# Substitutions in a minibinder against a Streptosporangiaceae monooxygenase

The target is a monooxygenase from Streptosporangiaceae. Its site consists mainly of β-strands and neighbouring loops.

Target sequence: MIDSVRLRRVLGRYPTGVVVIAAMSDGEPHGFTVNSFTSVSLDPPIVGFCAAHTSTTWPRIRDAGAFTISVLGVGQADVCRSFSAKGSDRFAGVEWSAPDGGHPAIGGALAWLDCVMSVCHVVGDHELILASVVAMTTNEVDDDPLVFHGGRLGRMCAESLAAAPAGRGCHPGW

Starting 65-residue binder: DRERLERVLERMVIRAARRYPNDLNKLIRIFSPIMSAAIQYASLEFVRRAQRLVVEALEEARRRQ

Modelled complex:
């Protein structure tokens, strides 16, 4: 039998980034972190992520129908802790801004994607969300990403590795 | 019929953009289900066109707020 503890451990061998999904709803900011963010389509530009059915935050963002995705940098592990805190003010101590009619963008993130939710499928114990990207920006400062691996937040190794083979690259066309 | 669906969805986008040029939240509420239907049932070429129309309308509404 495949049990959840073992499955989580096996999946932890696959490293991911971390993003914050955030929206304004009823004049209040709401946000949560996921490590399930992925590109889905380049043209048209579509991204995806999963939200647990137990999330109390996702329903409020889902009802807004639009949100901003912030890709976290290596120095932002404390942002993840803020969004794990119980209570009413997960945004306290987090630098963020939202334009009029927009959604919270986490300050200092590597990139920001403004999205309109397109599809929401219930699948097992999560919802799979697909969203259309309607605007995007990268930070001028090119920091390393925050990495989730082995159930821990970490960073890329600083050790030099062999150069990538000519004519092959890791690029958005995955 | 896919072509009929595409004409209806495009008309809805254009009409909403003209009706609510300053109301970002209203446009989002209207556009979200349109894009959902387009992604699931319309041609790729239409989804690309709908995406452009939606982005233009949302950008204009944001500038006017």
């Amino acid at each position: 039998m495949i049990d959840s503890v073992r499955l989580r451990r096996v999946l932890g061998r696959y490293p991911t980034g971390v993003v914050v999904i955030a929206a304004m709803s009823d004049g209040e900011p709401h946000g949560f972190t996921v490590n399930s963010f992925t590109s889905v389509s380049l043209d048209p530009p579509i991204v995806g992520f999963c939200a647990a059915h137990t999330s109390t935050t996702w329903p409020r963002i889902r009802d807004a129908g639009a949100f901003t995705i912030s890709v976290l940098g290596v120095g932002q592990a404390d942002v993840c802790r803020s969004f794990s805190a119980k209570g009413s003010d997960r945004f306290a101590g987090v630098e963020w801004s939202a334009p009029d009619g927009g959604h919270p963008a986490i300050g200092g993130a590597l990139a920001w994607l403004d999205c309109v939710m397109s599809v929401c499928h219930v699948v097992g114990d999560h919802e799979l969300i697909l969203a259309s990207v309607v605007a995007m920006t990268t930070n001028e400062v090119d920091d390393d990403p925050l990495v989730f691996h082995g159930g821990r937040l970490g960073r890329m190794c600083a050790e030099s590795l062999a150069a990538a083979p000519a004519g092959r690259g890791c690029h958005p066309g995955w | 019929d896919r072509e009929r669906l595409e004409r209806v969805l495009e008309r809805m986008v254009i009409r909403a953009a003209r009706r609510y040029p300053n109301d970002l939240n209203k446009l989002i509420r209207i556009f979200s289900p349109i894009m959902s239907a387009a992604i699931q049932y319309a041609s790729l070429e239409f989804v690309r066109r709908a995406q452009r129309l939606v982005v233009e309308a949302l950008e204009e509404a944001r500038r006017r707020q």

Every structure and effect on binding described here is computed rather than measured. Each step makes substitutions in the parent, the best binder so far.

## Step 1: Asp23 to Asn

Problem: The Asn23 variant and the parent are predicted to bind about equally. True or false?

Solution: True, so the parent stays. This loop residue loses its charge, but neither design docks reliably enough to assign contacts.

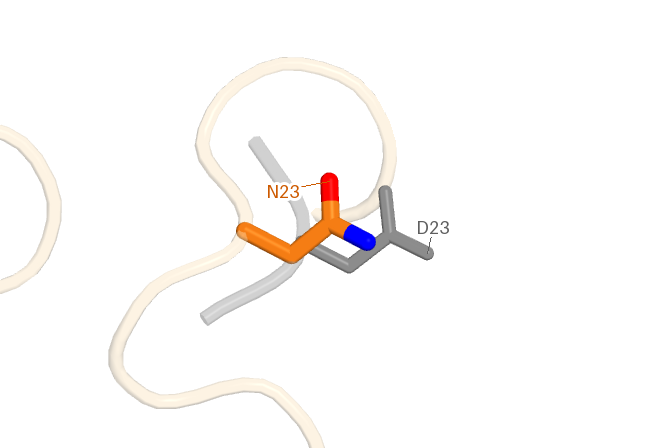
Asp23 to Asn, with the old side chain gray and the new orange; target residues, elsewhere blue, are too distant to draw. These views use one predicted model apiece and draw its polar contacts as dashes; the text follows the consensus of the predictions, so the two can differ.

## Step 2: Ser36 to Phe, Arg48 to Tyr, Leu58 to Val

Problem: Should these substitutions go into affinity maturation?

Solution: No; they seem to undermine predicted binding. Helices 2 and 3 each gain an aromatic ring, but without a trustworthy pose the cause is unclear.

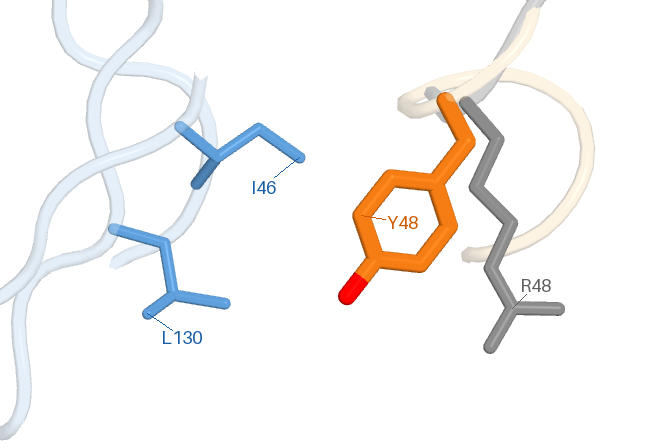
Arg48 to Tyr near target Ile46 and Leu130, with the parent overlaid on the variant's pose.

## Step 3: Gln40 to Phe

Problem: Is the binder expected to bind better or worse with Phe40?

Solution: Worse, by prediction. A polar side chain on helix 2 becomes aromatic, but both placements are too uncertain to explain the loss.

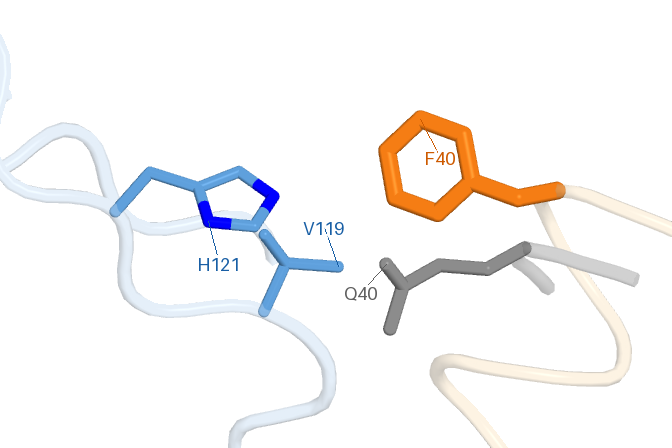
Gln40 to Phe near target Val119 and His121.

## Step 4: Met35 to Leu

Problem: Before Leu35 goes on the order sheet, does it hurt modelled binding?

Solution: No, it is predicted to help, and it is carried forward. The binder now docks convincingly, with Leu35 on helix 2 against target Val116. Branched, less flexible leucine may fit this hydrophobic spot better than methionine.

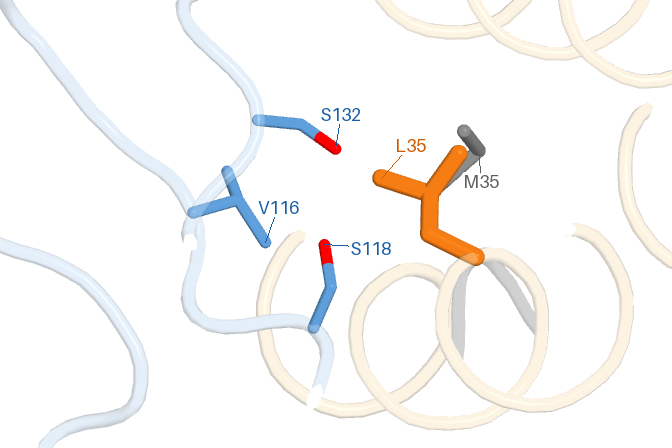
Met35 to Leu near target Val116, Ser118 and Ser132.

## Step 5: Val55 to Phe

Problem: The Phe55 variant and the parent should bind about equally. True or false?

Solution: False; predicted binding is far worse. Val55 on helix 3 rests against target Val134, whereas the variant has no dependable pose. The ring is probably too bulky.

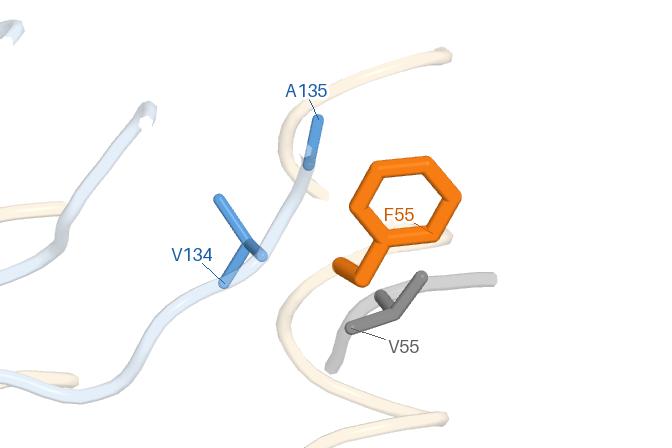
Val55 to Phe near target Val134 and Ala135.

## Step 6: Ser36 to Leu, Ile39 to His, Arg48 to His

Problem: Does this trio belong in affinity maturation?

Solution: No; modelled binding falls sharply. In the parent, Ser36 hydrogen-bonds to the backbone of target Ser118, Ile39 meets target Ile46, and Arg48 forms a salt bridge and backbone hydrogen bond with target Asp43. The variant cannot be placed reliably, and no single substitution can be blamed.

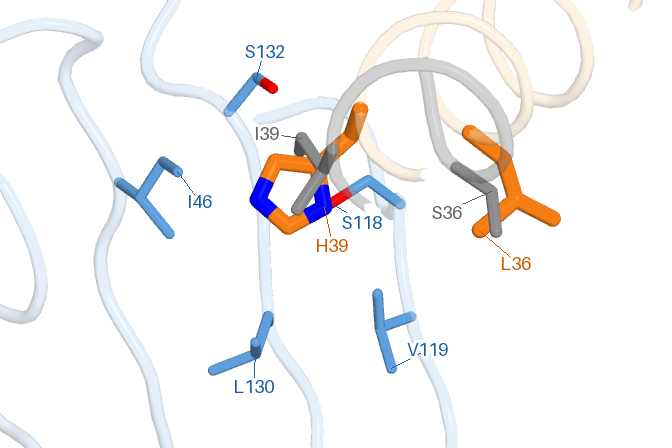
Ile39 to His and Ser36 to Leu near target Ile46, Ser118 and Val119.

## Step 7: Ser32 to Asn, Gln40 to Ser, Gln51 to Ile

Problem: Would predicted binding be better or worse after these substitutions?

Solution: Far worse, as computed. The parent's Ser32 hydrogen-bonds to the backbone of target Met117, Gln40 contacts target Val119, and Gln51 bonds to target Ser132 and the backbone of target Pro45 and Val133. Isoleucine's side chain cannot hydrogen-bond, one possible reason the pose becomes uncertain.

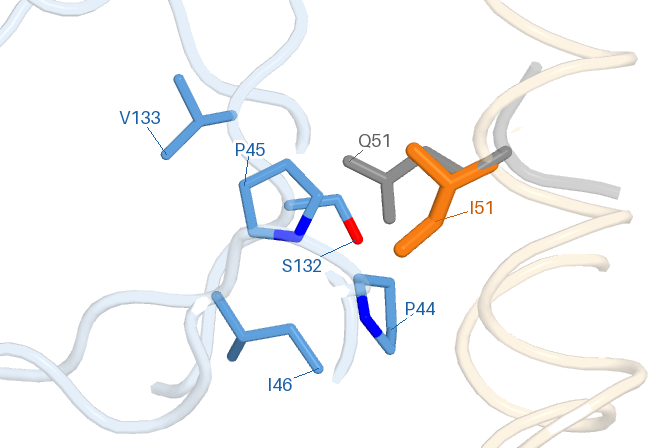
Gln51 to Ile, overlaid on the parent's pose, near target Pro45, Ser132 and Val133.

## Step 8: Val47 to Gln

Problem: Before Gln47 is ordered, is it expected to hurt binding?

Solution: No, it greatly improves predicted binding and joins the parent. Both side chains lie against target Pro44 from helix 3, while binder Gln51 loses its hydrogen bonds to target Pro45 and Ser132. These contacts do not explain the gain.

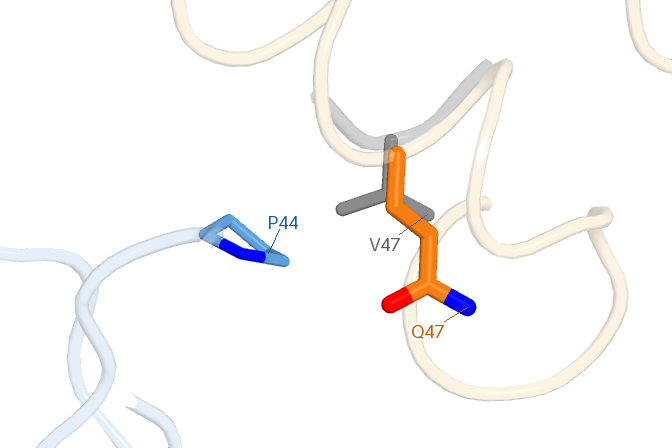
Val47 to Gln beside target Pro44.

## Step 9: Ile39 to Met, Gln40 to Leu, Val55 to Tyr

Problem: This variant should bind about as well as the parent. True or false?

Solution: False; it is predicted to bind far worse. Met39 keeps target Ile46 and adds target Ser118, Val119 and Leu130, while Leu40 presses on target Val119, which Gln40 only grazes. Tyr55 retains target Val134, but binder Leu24 leaves target Gly101. Extra bulk may shift the binder.

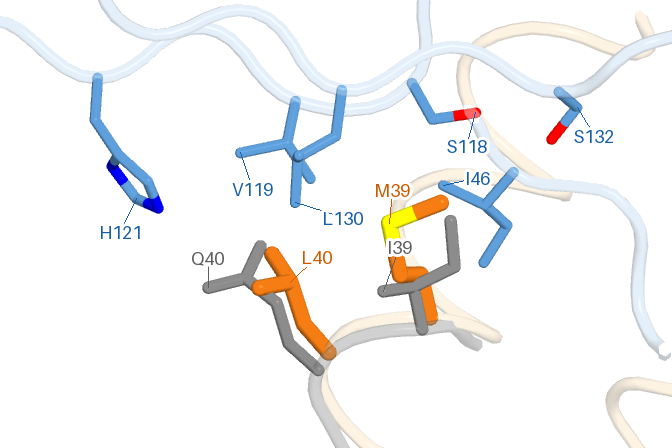
Ile39 to Met and Gln40 to Leu near target Ile46, Val119 and Leu130.

## Step 10: Ile28 to Tyr, Gln40 to Arg, Arg48 to Gln

Problem: Should this set enter affinity maturation?

Solution: Yes; it seems to boost predicted binding, and all three are kept. On helix 2, Tyr28 keeps isoleucine's contacts with target Ala66 and Val116, loses target Gly65, and adds a hydrogen bond to the backbone of target Gly101. Arg40 only skims the target. Gln48 gives up the salt bridge with target Asp43 but keeps the backbone bond. This step alone cannot apportion credit.

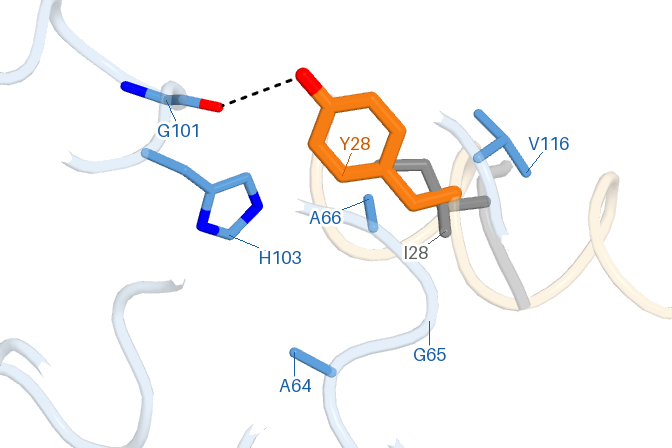
Ile28 to Tyr near target Ala66, Gly101 and Val116.

## Step 11: Gln65 to Tyr

Problem: Is the binder expected to hold the target more or less tightly with Tyr65?

Solution: Less tightly, the prediction suggests. The binder's terminal Gln65 sits against target Asp100, while tyrosine merely brushes target Asp100 and Gly101. A slender polar side chain may suit this loop better.

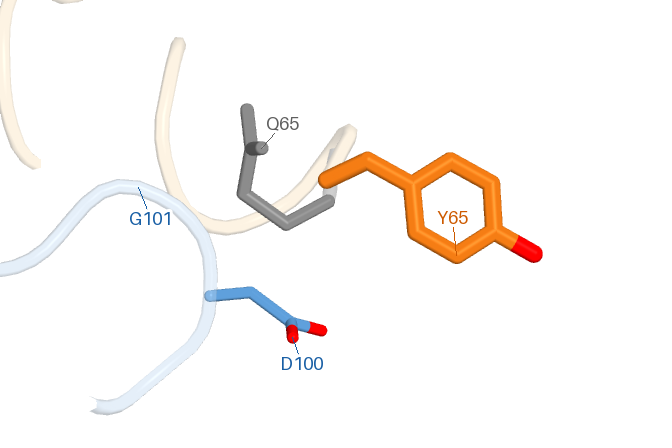
Gln65 to Tyr near target Asp100 and Gly101.

## Step 12: Val55 to Phe

Problem: Before Phe55 is ordered in the current parent, does it hurt computed binding?

Solution: Yes, predicted binding suffers badly. Like valine, phenylalanine contacts target Val134, but binder Tyr28 loses its bond to target Gly101. The ring may displace the binder enough to disturb another helix's contacts.

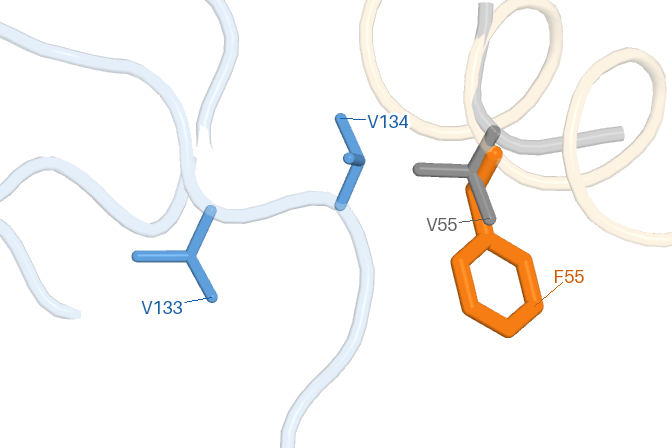
Val55 to Phe near target Val133 and Val134.

## Step 13: Tyr28 to Met

Problem: The Met28 variant and the parent should bind about equally. True or false?

Solution: False; computed binding is much weaker. Methionine preserves the packing against target Ala66 and Val116 but lacks the bond to target Gly101, suggesting that tyrosine's reach and hydroxyl matter.

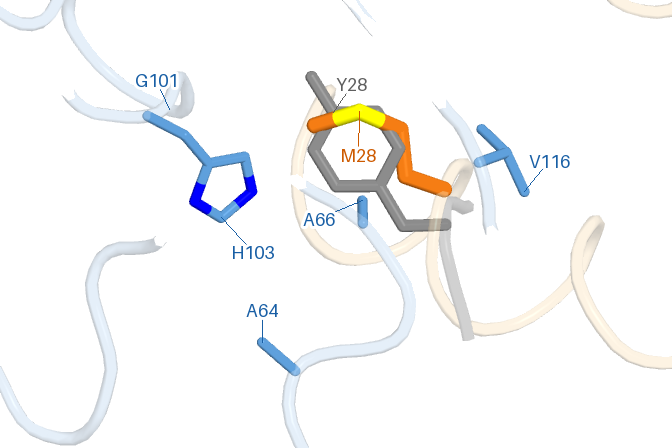
Tyr28 to Met near target Ala66, Gly101 and Val116.

## Step 14: Arg62 to Glu

Problem: Should Glu62 go into affinity maturation?

Solution: No; it severely undermines predicted binding. The binder's Arg62, on helix 3, only grazes target Val134 and Ala135, yet the variant has no reliable placement. Charge reversal may matter, but these light contacts offer no explanation.

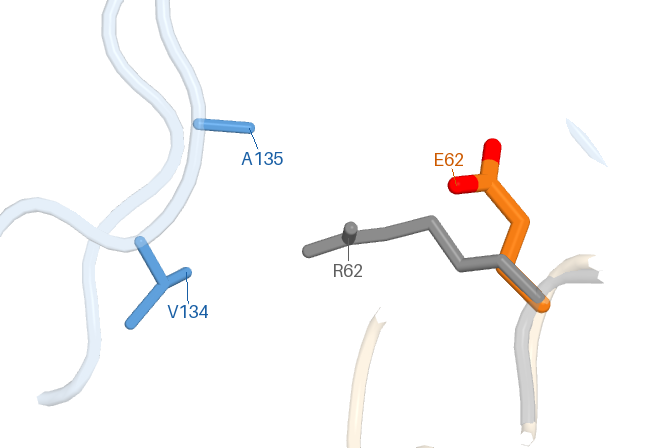
Arg62 to Glu, overlaid on the parent's pose, near target Val134 and Ala135.

## Step 15: Ser32 to Arg

Problem: Is the binder predicted to bind better or worse with Arg32?

Solution: Worse, as modelled. On helix 2, arginine still touches target Met117 but trades serine's backbone bond there for one to the target's own Arg62. Binder Tyr28 loses its bond to target Gly101, and binder Ile39 leaves target Val119. The longer side chain probably crowds the interface.

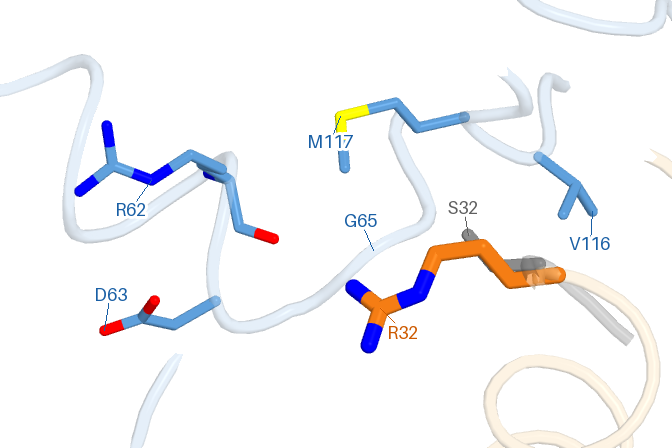
Ser32 to Arg near target Arg62 and Met117.

## Step 16: Arg29 to His, Leu35 to Tyr, Leu58 to Tyr

Problem: Before these go on the order sheet, are they expected to hurt binding?

Solution: Yes, predicted binding drops steeply. In the parent, Arg29 brushes target Asp63 and Ala64, while Leu35 and Leu58 cover target Val116 and Val134 respectively. The variant has no convincing pose; oversized tyrosines are a plausible cause, though no substitution is isolated.

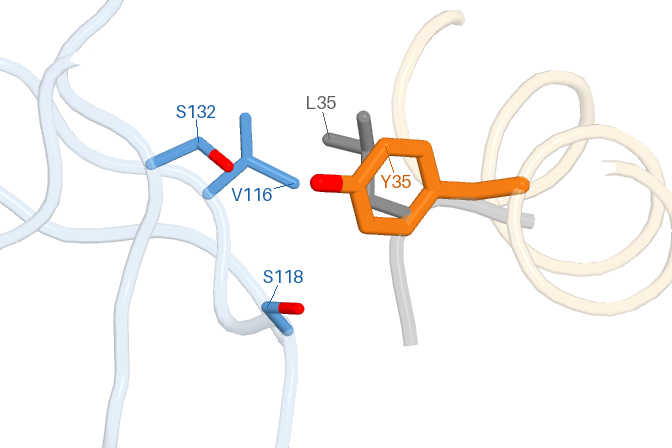
Leu35 to Tyr near target Val116, Ser118 and Ser132.

## Step 17: Leu35 to Gly

Problem: The Gly35 variant should bind about as well as the parent. True or false?

Solution: False; it is expected to bind worse. Glycine gives up leucine's contact with target Val116 and scarcely reaches target Ser118. It probably leaves a gap and may loosen helix 2.

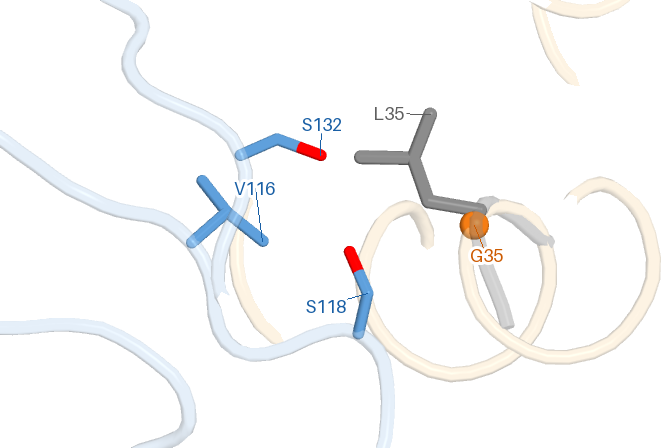
Leu35 to Gly near target Val116, Ser118 and Ser132.

## Step 18: Ser36 to Leu

Problem: Does Leu36 belong in affinity maturation?

Solution: No; predicted binding is far weaker. Leucine lies against target Ser118 and Val119 but forfeits serine's hydrogen bond to the backbone of target Ser118. Added packing apparently cannot replace a small polar partner for this strand.

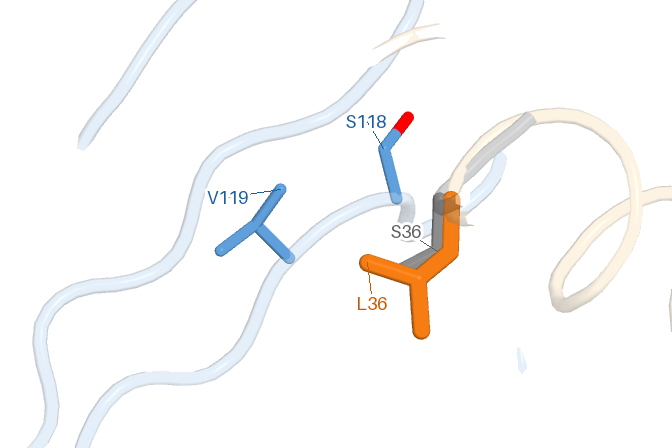
Ser36 to Leu near target Ser118 and Val119.

## The best design and what the target wants

The best design comes from step 10 and is predicted to bind far better than the start. It carries Ile28 to Tyr, Met35 to Leu, Gln40 to Arg, Val47 to Gln and Arg48 to Gln.

Final sequence: DRERLERVLERMVIRAARRYPNDLNKLYRIFSPILSAAIRYASLEFQQRAQRLVVEALEEARRRQ

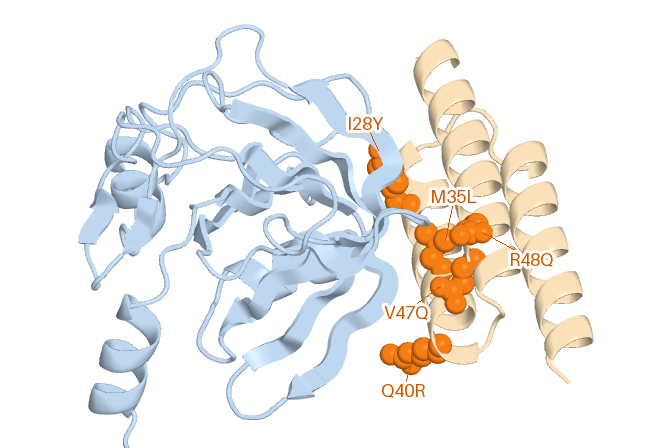
The final complex, with the target pale blue, the binder pale orange and side chains that differ from the start as orange spheres.

On binder helix 2, the predictions favor hydrogen bonds to the target backbone, from tyrosine at 28 and small serines at 32 and 36. They also favor modest aliphatic side chains against target valines, with leucine at 35 and valine at 55. Binder Ile39 and Leu58 extend the hydrophobic face, though neither is varied alone.

Against the target's loops, the predictions favor glutamine at binder positions 47 and 65. Binder Gln48 and Gln51 add backbone bonds whose separate value is untested. Changes to avoid are aromatic rings at 55, bulk at 32 or 36, glycine at 35, methionine at 28 and glutamate at 62.